The target is a DUF4160 domain-containing protein from Eubacteriales.

Target sequence: MPKYYEFKVCGYYLYYTASCVIEAMHVHASDRKLTEAGSAKFFVKNDGDTTLEKQGSLTDREVRKIRAFIKEHYKEMYLKWVELADTGFYGEK

Starting nanobody, numbered sequentially along the chain: QVQLQESGGGLVQPGGSLRLSCAASGSAIRNYVVGWYRQPPGKQREWVATIFIDGDTVYADSVKGRFAISRDNAKNTVYLQMNDLKPEDTAVYYCNAASDYENSWGQGTQVTVSS

Here is the predicted structure of the unmutated complex.
Amino acid sequence: MPKYYEFKVCGYYLYYTASCVIEAMHVHASDRKLTEAGSAKFFVKNDGDTTLEKQGSLTDREVRKIRAFIKEHYKEMYLKWVELADTGFYGEK
Amino acid sequence: QVQLQESGGGLVQPGGSLRLSCAASGSAIRNYVVGWYRQPPGKQREWVATIFIDGDTVYADSVKGRFAISRDNAKNTVYLQMNDLKPEDTAVYYCNAASDYENSWGQGTQVTVSS
Repeated sequence: MPKYYEFKVCGYYLYYTASCVIEAMHVHASDRKLTEAGSAKFFVKNDGDTTLEKQGSLTDREVRKIRAFIKEHYKEMYLKWVELADTGFYGEK
Repeated sequence: QVQLQESGGGLVQPGGSLRLSCAASGSAIRNYVVGWYRQPPGKQREWVATIFIDGDTVYADSVKGRFAISRDNAKNTVYLQMNDLKPEDTAVYYCNAASDYENSWGQGTQVTVSS
């Protein structure tokens, strides 16, 4: 599972599931190094705003902090995403 | 869905300049994060430059100061101005546009820098 950073944000690793054909840019948050039951999942829009798909066991405060982090850093995160993924940003359908 | 077509590649001597174009159709390019990537012979594709929706630009260290990415919304086109070209800039250059589940690539344009 590729991580966006080697450090934790709000006590969680931020990572993505790179695949040729599946999902728009997303961020998983888990208190373990890899995918985990109870992780949160966010889709990332082209302006850095997010949509929460799954909260998992994260608190509302933790979700808000992670969304703020993504909003501030999404450009750097996108550059990591695009190296491995075939899909772009999230958009409402 | 956006369709992208690169143009402007060619053979150039070291120190020369080229301007690559990425012409978009099917959608307005202003709604996409657009990047240039290159694949040197026998190597993996590498990132070159990106222009974000808000117009912010970022560059790979190897091209900073020599390359400039720009967007012309009226022509629905993104450009890569390449100055002071070096043999290591030889690659197929691809443009990429991303938004709304979309991650579209052009077919590529060859840039060869050789004496």

All structures and effects on binding here are computed predictions, and none has been tested in the lab.

We begin with A98E, in the binder's CDR3 loop, where alanine rests against the target's Y78 and F89. Predicted binding is greatly diminished, and the mutant finds no reliable position on the target. A charged carboxylate is probably too costly to bury beside these aromatic rings. The starting design remains our baseline, the best so far and the one each new swap is made on.

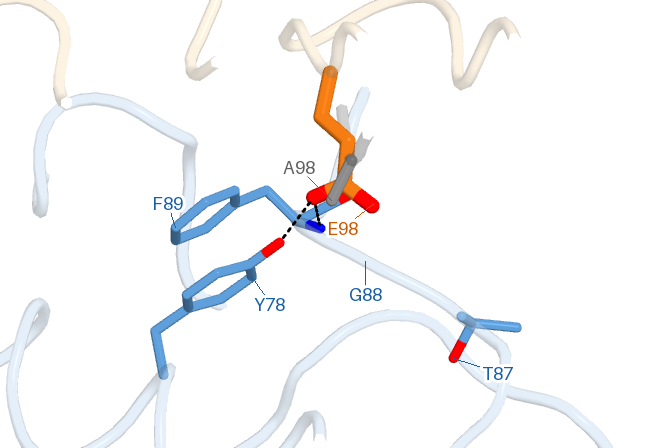
A98E, with the old side chain in gray, the new one in orange, and target residues Y78, T87, G88 and F89 in blue. In every panel, a dashed line is a polar contact in that particular model; the text counts only contacts that most of the models share.

D100P replaces a CDR3 aspartate that touches the target's G91 and shares a backbone hydrogen bond with its F89. Against the baseline, this mutant loses on predicted affinity. The proline contacts target N46 and bonds to G91 instead, while the binder's neighboring Y101 loses its hold on target A24, F89 and Y90. Proline has no backbone NH and little flexibility, which may disturb how the two chains line up.

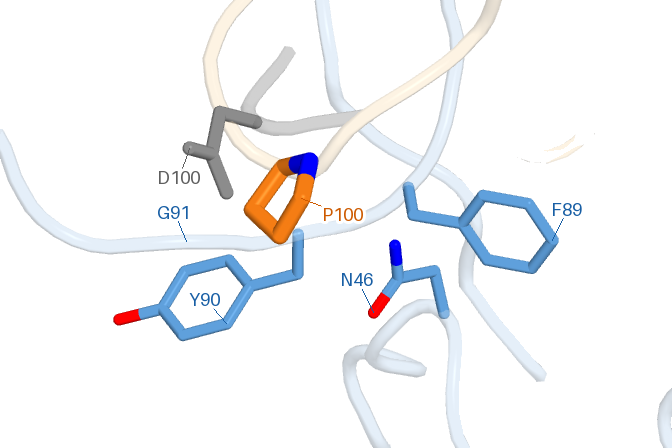
D100P beside target residues N46, F89, Y90 and G91.

F52L+I53V+S99A trims the binder in three places. In CDR2, F52 lies against the target's K75 and I53 against its N46, which also hydrogen-bonds to S99 of CDR3. In this mutant, modeled binding is sharply diminished. No dependable complex emerges, perhaps because the smaller side chains give up too much contact, though no single swap can be blamed.

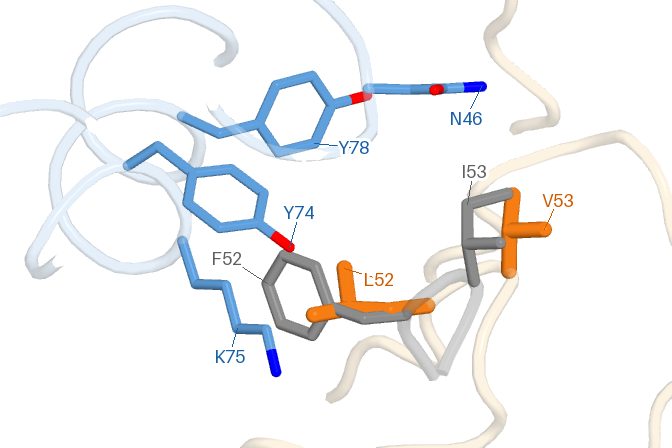
F52L and I53V near target residues N46, Y74, K75 and Y78.

V33P+V58N+N96Y changes a CDR1 valine seated on the target's Y78 and F89, a CDR2 valine grazing its L79, and a CDR3 asparagine grazing its Y78 and V82. The affinity forecast is a steep decline from the baseline. The binder cannot be placed with confidence. Proline might distort the backbone, or tyrosine might crowd the target's helix.

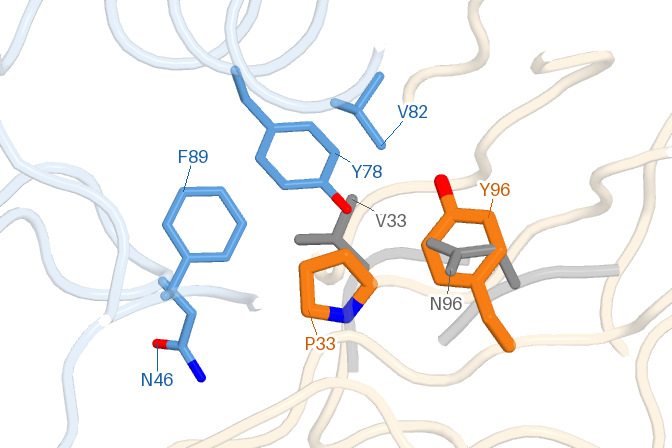
V33P and N96Y with target residues N46, Y78, V82 and F89.

Next comes T50V, at a CDR2 threonine that only brushes the target's L79. Predicted binding is essentially unaffected. Exchanging the hydroxyl for a methyl brings closer contact with that leucine, but a sensible hydrophobic pairing does not guarantee a gain, and the baseline keeps threonine.

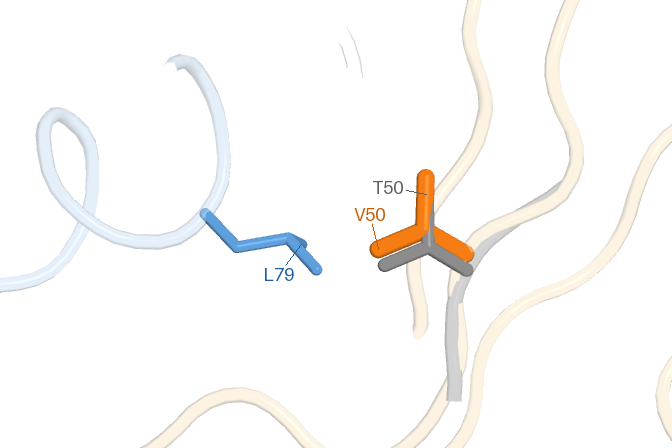
T50V next to target residue L79.

V33I+I53F+D54M enlarges the binder residues touching the target's Y78, F89 and N46, and removes a CDR2 aspartate's salt bridge to its K75. Against the baseline, the mutant loses heavily on predicted affinity. It has no convincing bound arrangement, and the added bulk, the missing charge or both could be responsible.

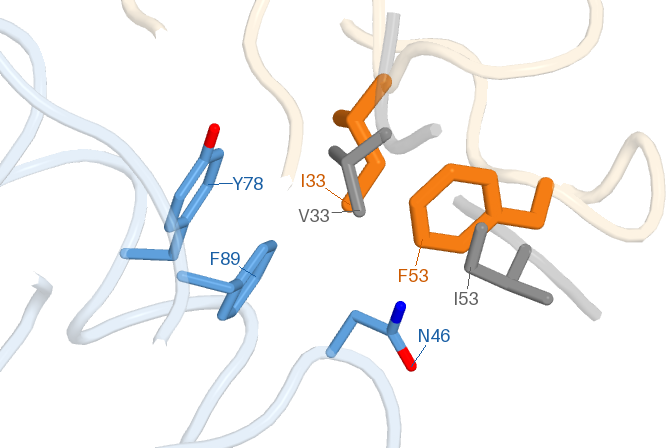
V33I and I53F among target residues N46, Y78 and F89.

D54T changes only the aspartate that pairs with the target's K75. In this mutant, expected binding is greatly diminished. Again there is no trustworthy placement. Threonine is polar but neutral, so the result suggests that the negative charge facing this lysine matters a great deal.

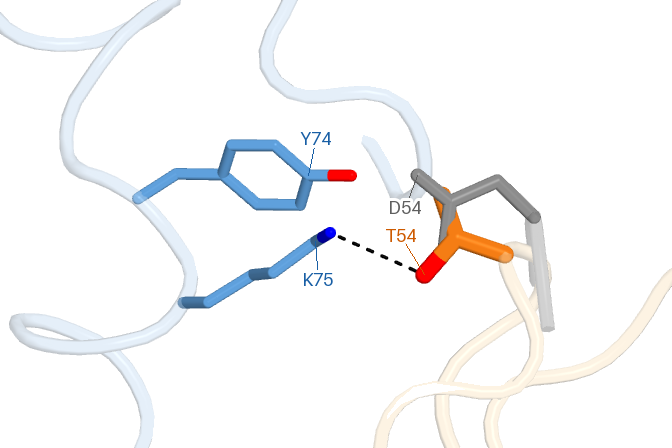
D54T beside target residues Y74 and K75.

Y101P removes a CDR3 tyrosine that leans on the target's A24, Y90 and K93 and bonds backbone to backbone with its F89. The affinity prediction is an improvement over the baseline. Proline itself only skims target I22, T87 and K93. However, the binder's Y32 now touches target K93 and hydrogen-bonds to its backbone, and binder D100 bonds to the backbone of target G91. The benefit may come from repositioning these neighbors. Y101P joins the baseline.

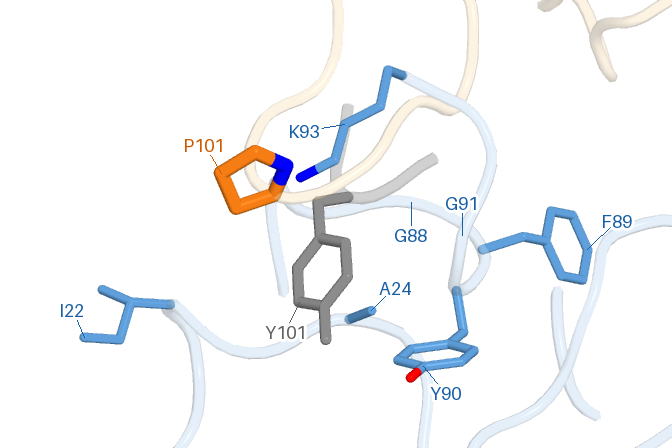
Y101P with target residues including I22, A24, F89, Y90 and K93.

Now consider V58A+S99P. In the new baseline, the binder's V58 sits against target L79, and its S99 lightly touches target G88, F89, E92 and K93. Predicted binding is enhanced. The binder shifts, with A58 still on target L79 and P99 settling against target N46 and G91. That asparagine also gains contact with binder V33 and a hydrogen bond from the backbone of binder A98, while framework W47 reaches target V82. In exchange, the binder's Y32 leaves target K93 and its A98 leaves target Y78. Proline may hold CDR3 in a useful shape, but the swaps were not tried separately. Both carry forward.

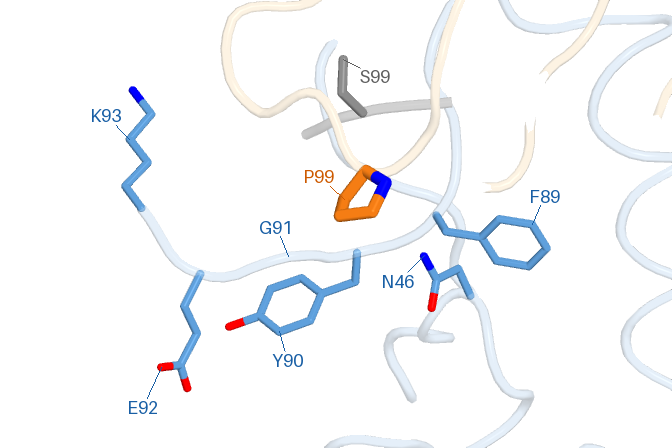
S99P near target residues N46 and F89 through K93.

P99H replaces that new proline, which rests on the target's N46 and G91. Against the baseline, it loses on modeled affinity. Histidine makes only glancing contact with target F89 and G91, and the bond from binder A98 to target N46 disappears. The binder's N103 gains hydrogen bonds to the target backbone at D86 and G88, but these apparently cannot replace proline's fit and stiffness.

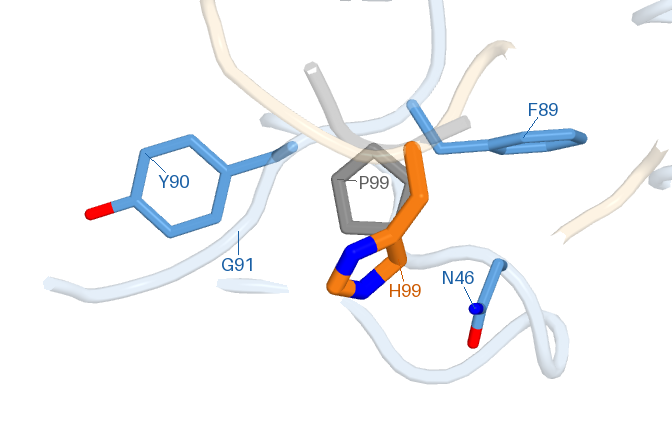
P99H beside target residues N46, F89, Y90 and G91.

A58L enlarges the CDR2 alanine touching the target's L79. In this mutant, predicted binding is roughly preserved. Leucine just brushes target K75 and Y78, while the binder's Y37 reaches target D86 and its W47 and T50 engage target Y78. The gains and losses seem to cancel, and alanine stays.

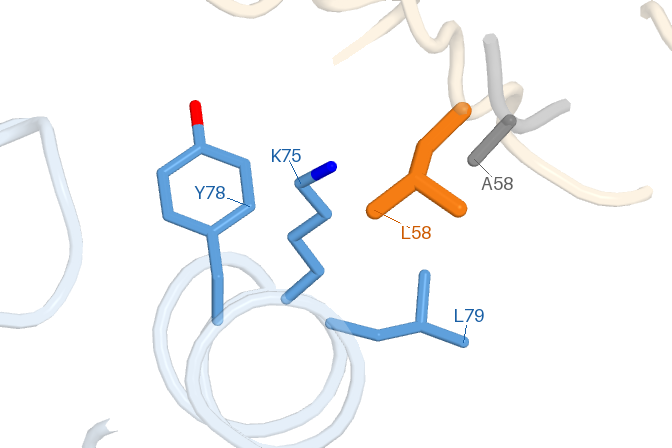
A58L near target residues K75, Y78 and L79.

N31F+V33L+N103L alters a CDR1 asparagine whose backbone bonds to the target's N46, the valine touching its N46 and F89, and a CDR3 asparagine against its T87. The affinity estimate is a large decline from the baseline. Binder F31 keeps the backbone bond, L33 meets target Y78 and F89, and L103 meets target I22 and T87. Despite further new contacts with target Y78, neither binder position 33 nor 99 now rests on target N46, which may explain part of the loss.

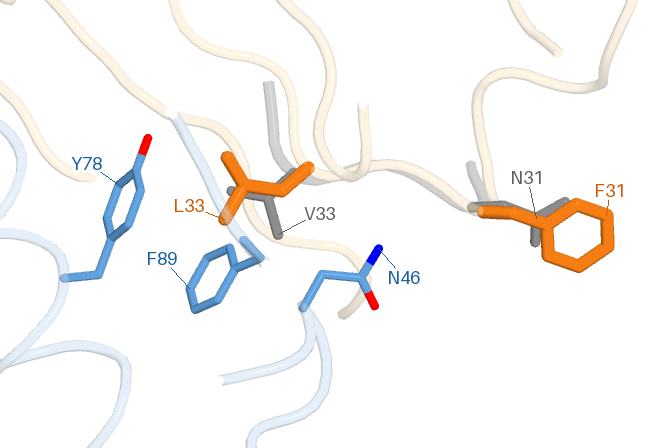
V33L and N31F with target residues N46, Y78 and F89.

Here we examine F52T+A98V+E102Q. The binder's F52 lies on target K75 and Y78, its A98 touches target G88 and F89 and bonds to N46, and its E102 has no steady partner. Computed binding is severely diminished, with no reliable complex to inspect. Losing the aromatic ring is one plausible cause, and a branched valine straining CDR3 is another.

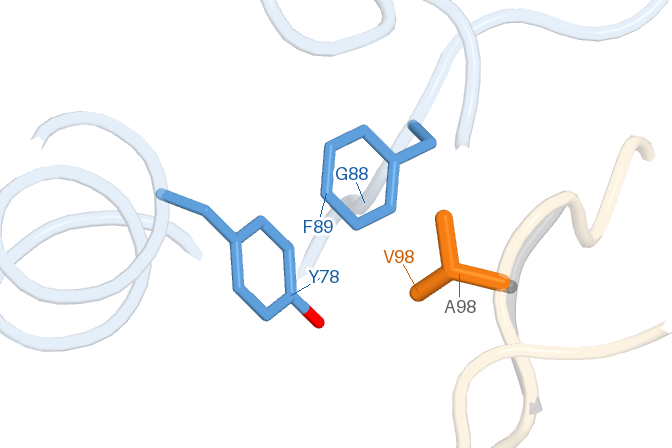
A98V laid onto the earlier design's pose, with target residues Y78, G88 and F89.

F52L alone changes the ring lying on the target's K75 and Y78. Against the baseline, it loses badly on predicted affinity. Leucine still reaches the lysine but not the tyrosine, and the binder's V33 and A98 both let go of target N46. Hydrophobicity alone seems insufficient here: a broad, flat ring may be what seats the binder on the helix.

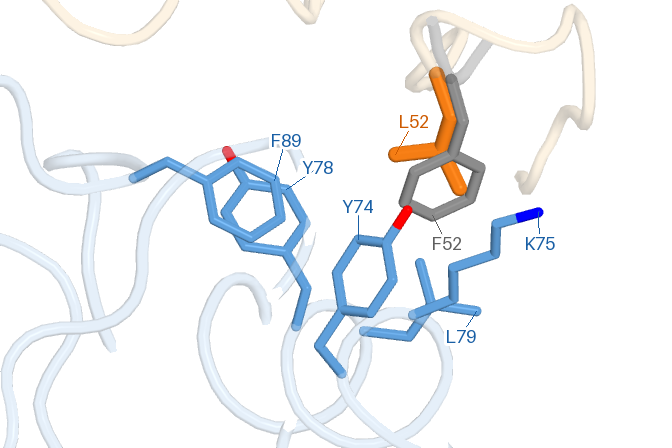
F52L among target residues Y74, K75, Y78, L79 and F89.

A98G strips the methyl from the alanine that contacts the target's G88 and F89 and bonds through its backbone to target N46. In this mutant, modeled binding is diminished. Glycine makes no lasting contact, although the binder's F52 and P99 now touch target F89. Less packing and a floppier loop are the likely costs.

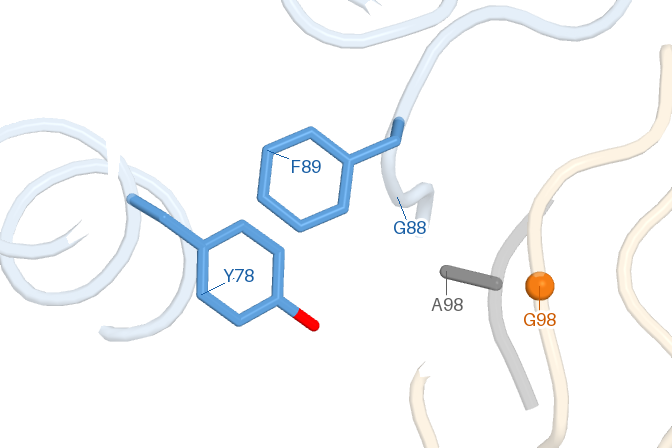
A98G beside target residues Y78, G88 and F89.

V33T+I53T puts hydroxyls at two binder positions touching the target's N46, the first of which also touches its F89. The affinity forecast shows no real departure from the baseline. Binder T33 hydrogen-bonds to target N46 and sits against Y78 and F89, but binder T53 scarcely reaches the asparagine and A98 loses its bond to it. This looks like an even trade, and neither swap is kept.

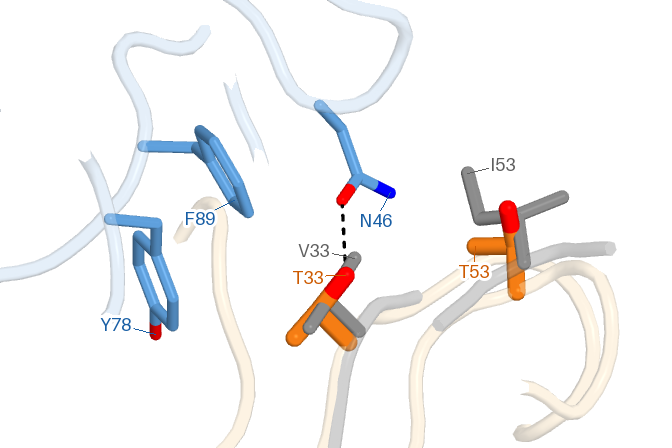
V33T and I53T near target residues N46, Y78 and F89.

We turn to F52L+I53S+P99S, which replaces the ring on the target's K75 and Y78, the isoleucine on its N46, and the proline on its N46 and G91. Predicted binding is greatly diminished, and no clear binding mode remains. F52L was very costly by itself, so it could account for this without help from the serines.

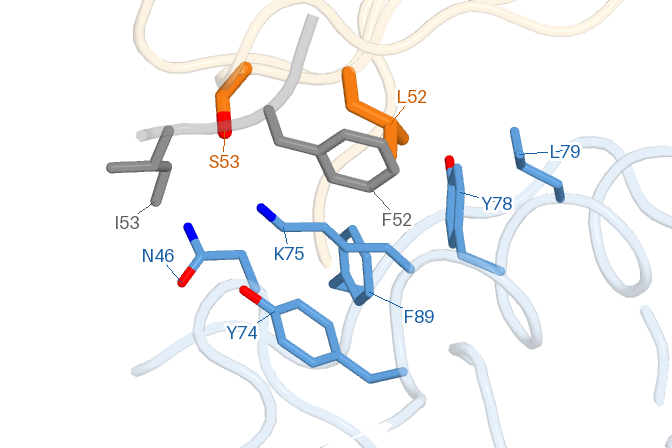
F52L and I53S with target residues including N46, K75, Y78 and F89.

D56N+N103K neutralizes another CDR2 aspartate salt-bridged to the target's K75 and adds a positive charge where asparagine touches its T87. Against the baseline, the mutant loses on expected affinity. Binder K103 keeps the contact with target T87, while binder N56 hardly meets target K75. The broken salt bridge is the likelier cause, though the added lysine may contribute.

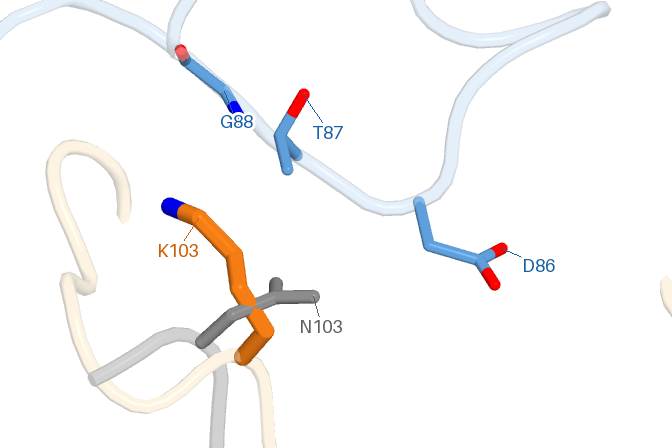
N103K beside target residues D86, T87 and G88.

N31K+A98F+P101F changes both CDR1 and CDR3. The binder's N31 and A98 bond through their backbones to target N46, the alanine also touches target G88 and F89, and the proline merely skims target G91 and K93. The affinity prediction is an improvement over the baseline. The backbone bonds survive, binder F98 spreads over target T87, G88 and F89, and binder F101 lies along target G91, E92 and K93. The binder's Y37 and T50 also engage target Y78 and its F52 reaches target F89, although its P99 leaves target N46 and its N103 leaves target T87. The rings probably cover this glycine-containing loop better than small side chains can, but the credit belongs to the set, and all three swaps are kept.

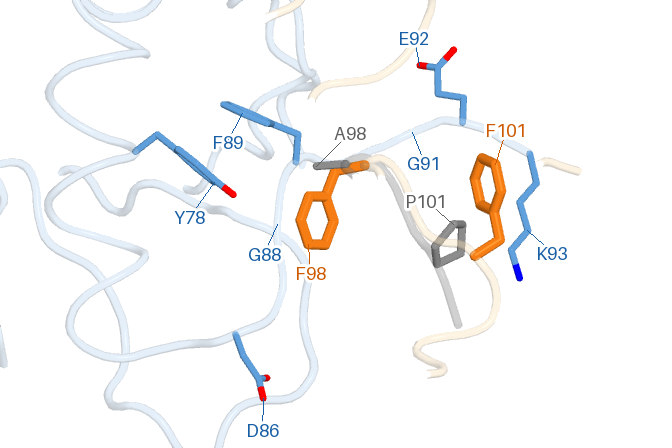
A98F and P101F with target residues including G88, F89, G91, E92 and K93.

The best design overall is N31K+V58A+A98F+S99P+Y101F, which is predicted to bind far better than the starting nanobody.

Final sequence: QVQLQESGGGLVQPGGSLRLSCAASGSAIRKYVVGWYRQPPGKQREWVATIFIDGDTAYADSVKGRFAISRDNAKNTVYLQMNDLKPEDTAVYYCNAFPDFENSWGQGTQVTVSS

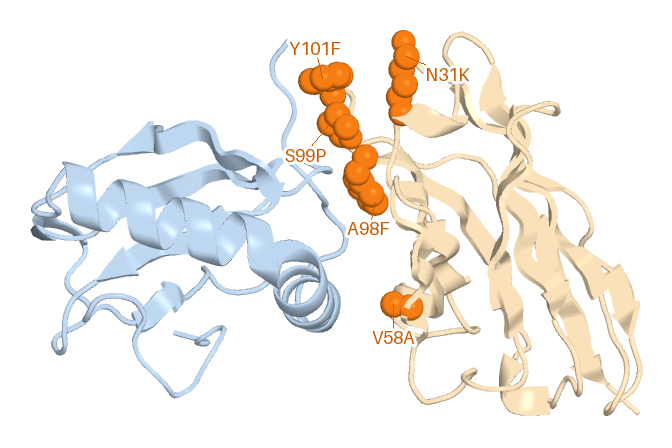
The final complex, with the target in pale blue, the binder in pale orange, and side chains that differ from the start as orange spheres.

Against the target's helix, the predictions favor negative charge beside an aromatic ring: binder D54 and D56 paired with target K75, and binder F52 lying across target K75, Y78 and F89. Single swaps make the case strongest for D54 and F52. The binder's framework supports them in the model, with Y37 bonding to target Y78, W47 covering target L79 and V82, and R45 pairing with D86 in the target's adjoining loop.

Along that loop, from T87 to K93, the predictions favor a CDR3 with proline at 99 and phenylalanines at 98 and 101, though each arrived alongside other swaps. The target's N46 is best served by backbone hydrogen bonds from binder positions 31 and 98, with modest branched side chains at 33 and 53. Binder positions 50 and 58 tolerate some hydrophobic variation.

The changes to avoid in the binder, by these predictions, are neutralizing the CDR2 aspartates, removing the ring at 52, putting glutamate or glycine at 98, replacing the proline at 99 with histidine, and introducing proline at 100.